The target, a HAD family phosphatase from Bacteroidota: MKYKAIFIDVDGTLLTDELIISSGTKEVLGKLNKQGILISIVTARPPGASLPYYNELGVTENPIICFNGALIMQNNMVLHEEVIGAMEIMQIINEVKNFNINISLYKHHDWYTNQIDYWIKQEVQITHAKVTKIDFDLLISSNFYANKLLLMGQPFEISNVETHLKNIGFDYLNIHKSKPTYLEIMNNSASKSRGIEGIIKVLDITADEIITIGDNFNDIDMFLLARTSIAMGNAPEEVKKYATIVTDNNNSDGIRKALNNLIKK

The starting binder, a 119-residue nanobody: QWQLVESGGGLVQAGGSLRLSCTASGFTSSNFNNGWYRQTAGNEREWVAFINTNGFTFYADSVKGRFTISRDNAKNTVYLQMNSLKPEDTAVYYCATEDLRGGKAKIYWGQGTPVTVSS

Predicted structure:
Amino acid sequence: MKYKAIFIDVDGTLLTDELIISSGTKEVLGKLNKQGILISIVTARPPGASLPYYNELGVTENPIICFNGALIMQNNMVLHEEVIGAMEIMQIINEVKNFNINISLYKHHDWYTNQIDYWIKQEVQITHAKVTKIDFDLLISSNFYANKLLLMGQPFEISNVETHLKNIGFDYLNIHKSKPTYLEIMNNSASKSRGIEGIIKVLDITADEIITIGDNFNDIDMFLLARTSIAMGNAPEEVKKYATIVTDNNNSDGIRKALNNLIKK
Amino acid sequence: QWQLVESGGGLVQAGGSLRLSCTASGFTSSNFNNGWYRQTAGNEREWVAFINTNGFTFYADSVKGRFTISRDNAKNTVYLQMNSLKPEDTAVYYCATEDLRGGKAKIYWGQGTPVTVSS
């Protein structure tokens, strides 16, 4: 058996544009799982937004990599995490007070905000995750930490917040827009490849024995880690250059087509 | 082996000043976020101030304009200058260091130094 694990991004990869797993994708991944190949999601999403797809694939016992590597979970246990501490969280909250934005803190399965507004309601509709409204000062007084902060707002506000926070200089955080309206903040040592390395080390799996599948710039590091990497057809041309295989897009059964060719019947 | 040792507490009249010091041993304090908490009898610890690795400082609203956190890297020491003290500032003051290494949020505490502000 040549391959022991497959690591798959969610958005633009596992999911169609309608945010579903196609029947072709379910079938091929289900067959490979029954053959003993580890199927693992590697995603920017929190666990609550990702685990329904694990249930749909029938792989709920497998490790999941969330927040772009800042959190690895299995069976509701944290296997590994990269964190943002209370001092930095309070600093960020204080610095963004004057902007018209929503502040969200993510820790493990939990999602916290100080305000239920348009941005929270939209994110609930997208992810079906449960949010908790809470006073952040109370959270921080209990030595809270986060795996991720998410700031949401109008594009103008988010660009100004990004500039402001980058001018402050948070040496240990990655601060980037995932959409014009979303600013994401995580520990800068978090990456998809680091998350995968953590799992394969524990399972005694080598980089030669894995397949990575993705569609965007944050997938390049896991492409470079694995001997075999698959870029979806919807990926930017620059991203495709780092993968060993390019397949059809996420709406055209790209995963099924690539895996059927790679792992012959 | 990580140690945080506070000093500088005591009795002071309202309107007066005190300077607290937190000297770290077993690690380089400038590599970590450093801050102060305070606690009155029967109450939760209260966040007072933080200083991050880049030297930016942050304060609870109750102390803004009166308290100043600072750091002396050569002495491995963090300071809290407390001016215009009020009876409400009476508490045991704790130095804290937040350790993010290994991905876990861990706070190391000093033993505390009592501050009493009399009216």

The site centred on the target's helix from A86 to K97, its loop from G169 to Y172, and a neighbouring strand. Numbering is sequential along each chain, with no antibody scheme. All structures and binding effects here came from computation, not experiment.

## Mutant 1: G35T, F50W, F58Q, G103L

In the binder's CDR2, F50 rested on target M87 and M90, and F58 on target Q91 and E95. Both glycines only grazed the target. This mutant was predicted to bind worse than the start, which remained the working design. No reliable pose emerged to explain why.

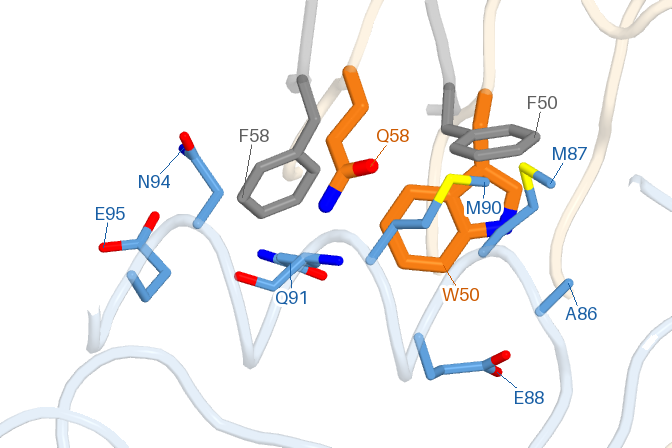
F50W and F58Q near target M87, M90, Q91 and E95, with old side chains gray, new ones orange and target residues blue. Dashes in these pictures mark polar contacts in a single prediction; the text counts only contacts that most of the models share.

## Mutant 2: F50V, F58T, E98F, G103K

Three of those positions changed again, along with CDR3's E98, which hydrogen-bonded to the backbone of target A86 and M87. The working design remained the better predicted binder. The mutant could not be placed confidently, and no single replacement could be blamed.

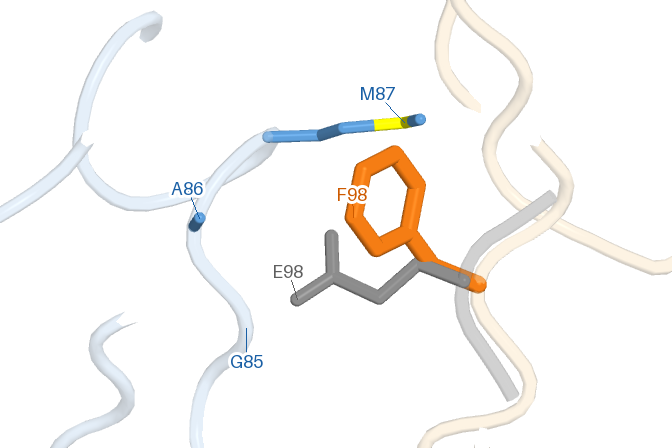
E98F laid onto the earlier pose, beside target G85, A86 and M87.

## Mutant 3: N52R, A105H

CDR2's N52 brushed target Q91, while CDR3's A105 lay against target Y145. In the model, the pair enhanced binding, and both were kept.

R52 reached target F170 and hydrogen-bonded to the backbone of G169. H105 added contacts with target G85 and N143 and a bond to the A86 backbone. Longer reach at either position may have outweighed losses elsewhere, including binder K104's salt bridge to target E81.

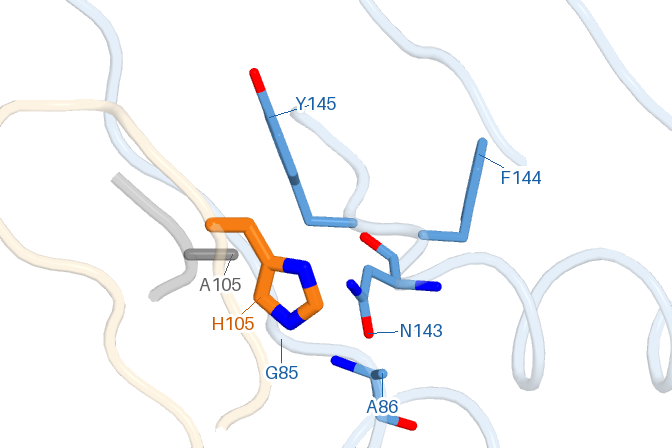
A105H among target G85, A86, N143 and Y145.

## Mutant 4: F58Q, E98L

F58 lay along target Q91, N94 and E95. E98 held its backbone bonds, though near the like charge of target E88. The predicted binding outlook was strongly negative. There was no dependable pose, but leucine's side chain cannot hydrogen-bond, a plausible cost.

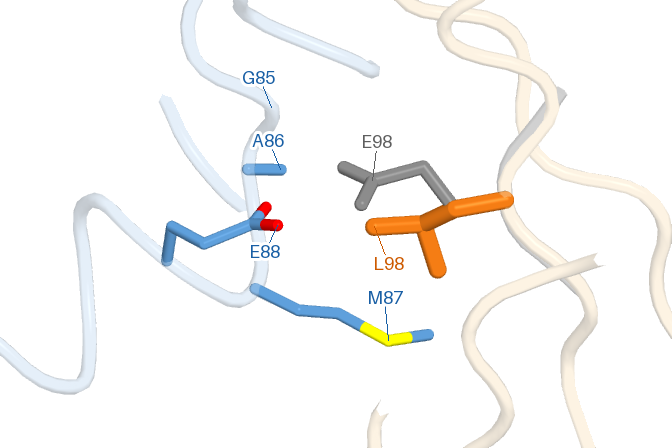
E98L laid onto the earlier pose, beside target G85 to E88.

## Mutant 5: F58T, E98Q

The same two helix contacts changed, this time both to neutral polar residues. The modelled complex bound far less tightly than the working design's, again with an uncertain pose. Glutamine keeps glutamate's shape without its charge, which may matter because the exposed backbone NH groups starting a helix favor a negative partner.

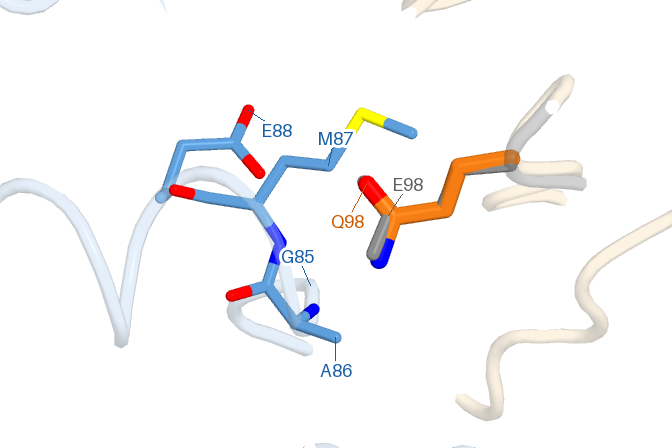
E98Q laid onto the earlier pose, beside target G85 to E88.

## Mutant 6: F56Y, L100V

CDR2's F56 touched target Q91 and I168, and CDR3's L100 touched target G85. Computed association was favored over the working design's, so both replacements stayed.

Y56 hydrogen-bonded to target E95, while V100 settled on target V83. Tyrosine's hydroxyl probably suited this polar stretch of helix, though its effect was not isolated.

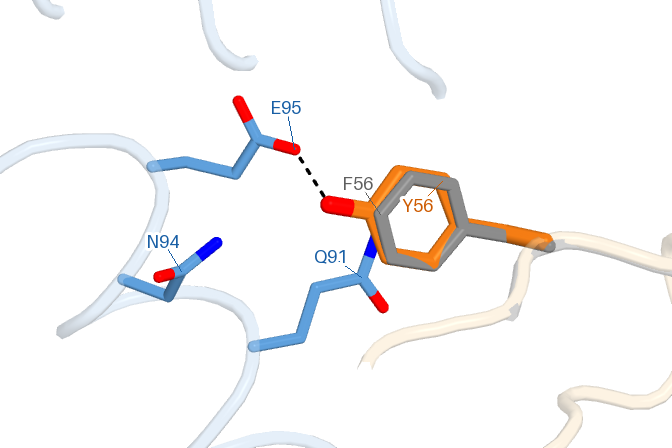
F56Y near target Q91, N94 and E95, with the old binder laid onto the new pose.

## Mutant 7: F32Y, F58T

CDR1's F32 had no lasting contact, and F58 now sat on target M90 and Q91. This mutant was predicted to bind better and became the working design.

Y32 stayed unengaged, T58 met target N94, and framework W47 gained hydrogen bonds to target D137 and S141. Earlier mutants carrying F58T had also lost E98, suggesting that threonine had not been their problem.

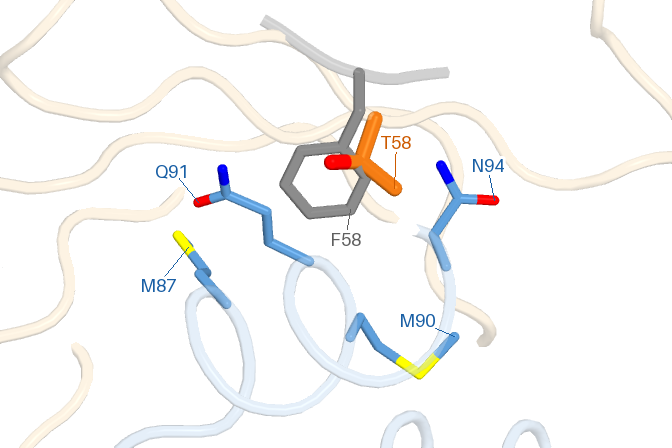
F58T beside target M90, Q91 and N94.

## Mutant 8: N33M

CDR1's N33 leaned on target M87. With methionine there, the working design was outperformed in predicted binding, and the replacement was adopted. M33 spanned target M87, E88 and Q91, so its longer, flexible side chain likely covered the helix better.

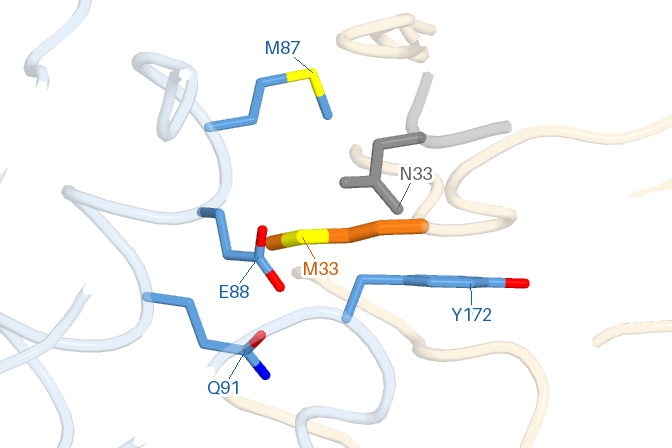
N33M with target M87, E88 and Q91.

## Mutant 9: N31V, R52S, E98S, G102D

By now R52 formed a salt bridge with target E88 and a hydrogen bond with Q91, while binder E98 bonded to the backbone of target A86 through E88. N31 and G102 made little or no contact. As modelled, these replacements severely impaired binding.

S52 merely skimmed target Q91, S98 only touched target M87, and V31 and D102 found no steady partner. The serines were probably too short to preserve the polar network.

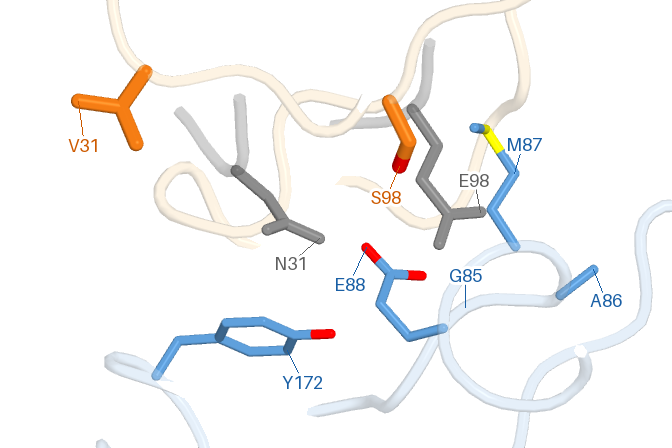
E98S and N31V with target G85 to E88 and Y172.

## Mutant 10: R52D, T97G

R52 linked target E88, Q91 and F170, whereas CDR3's T97 scarcely reached target M87. The outlook for binding was computed to be much poorer. Neither new residue held a contact, and the pose shifted. Aspartate may have been repelled by target E88, although glycine could also have loosened CDR3.

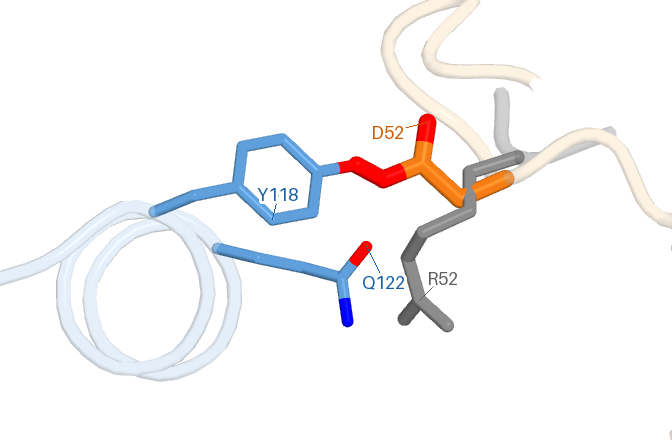
R52D with target Y118 and Q122, the old binder laid onto the new pose.

## Mutant 11: T58F

T58 had come to nestle against target Q91, N94 and E95, hydrogen-bonding to Q91 and E95. With phenylalanine restored, the complex was predicted to bind far less tightly. The ring touched both residues but bonded to neither. This lone replacement showed threonine's value in the working design, probably through its hydroxyl.

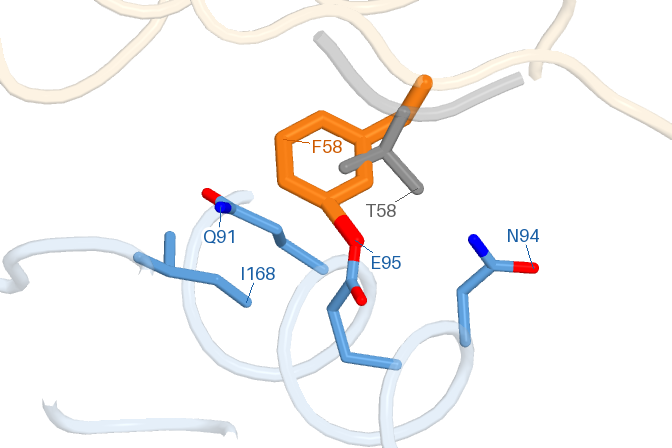
T58F beside target Q91, N94 and E95.

## Mutant 12: R101S

CDR3's R101 had no stable partner on the target. Predicted association was on par with the working design, which kept its arginine. Serine made no steady contact either, consistent with little changing at the interface.

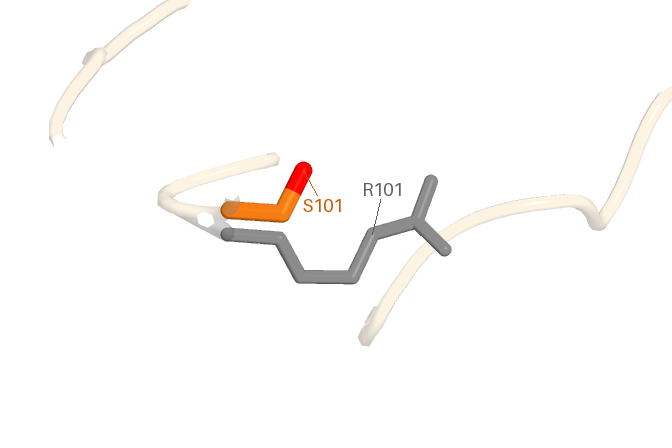
R101S, with no target residue close enough to draw.

## Mutant 13: N31K

CDR1's N31 made no persistent contact. This mutant was expected to bind about the same and was not carried forward. Lysine only brushed target Y172, apparently too lightly to matter.

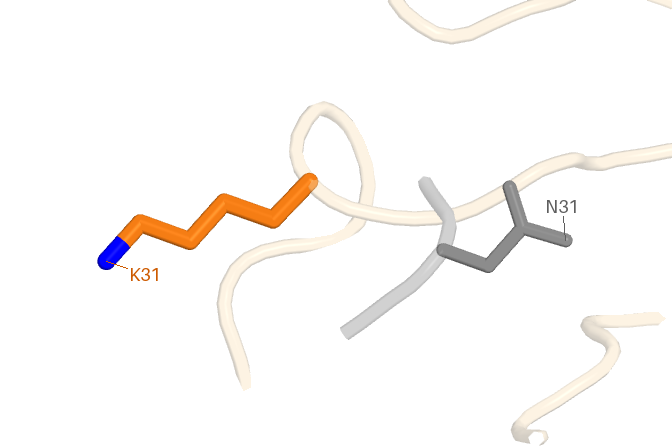
N31K with the old binder laid onto the new pose and no target residue close enough to draw.

## Mutant 14: S29F, N31K, N34M, V100T

In CDR1, S29 and N31 were unengaged and N34 grazed target M87, while CDR3's V100 rested on target V83. The mutant surpassed the working design in predicted binding, and all four replacements were kept.

K31's backbone hydrogen-bonded to target Y172, while contacts at the other three positions were unchanged. Binder R52, T53 and R101 gained hydrogen bonds to target G169, D171 and Y172, respectively. Better seating against that loop may explain the gain, but no one replacement could be credited.

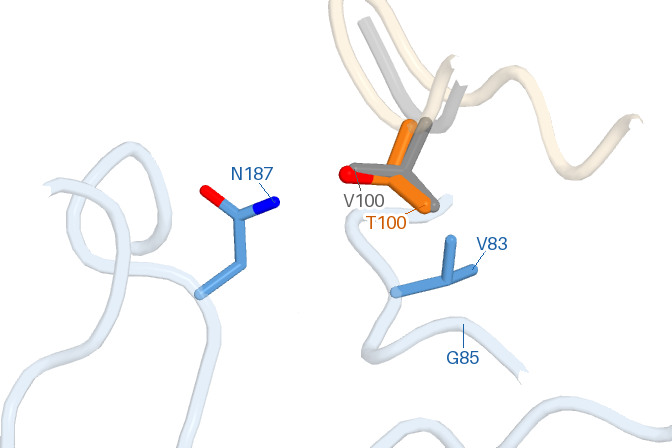
V100T near target V83, G85 and N187.

## What this target wants

Mutant 14 was the best design overall, predicted to bind far better than the start. It carried S29F, N31K, F32Y, N33M, N34M, N52R, F56Y, F58T, L100T and A105H.

Its sequence: QWQLVESGGGLVQAGGSLRLSCTASGFTFSKYMMGWYRQTAGNEREWVAFIRTNGYTTYADSVKGRFTISRDNAKNTVYLQMNSLKPEDTAVYYCATEDTRGGKHKIYWGQGTPVTVSS

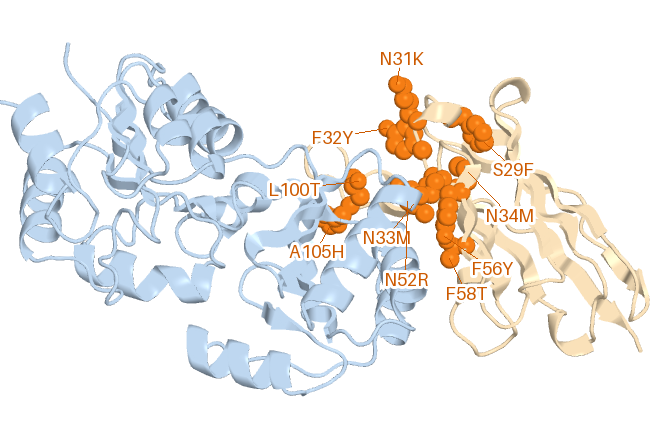
The final complex, with the target pale blue, the binder pale orange and side chains that differ from the start as orange spheres.

The predictions favor hydrophobic cover for target M87 and M90, supplied by binder M33, Y37, W47 and F50. Around that patch, they favor matched polar groups: glutamate at binder position 98 to cap the target helix, arginine at 52 to bridge target E88 and the G169 loop, and hydroxyls from Y56 and T58 facing target E95. Only M33 and T58 were supported by single replacements, so the other preferences are less certain.

The predictions argue against phenylalanine at binder position 58 once this network has formed, against a short or acidic residue at 52, and against giving up E98. Every mutant lacking that glutamate was predicted to bind worse, even though it could sit near a like charge on the target.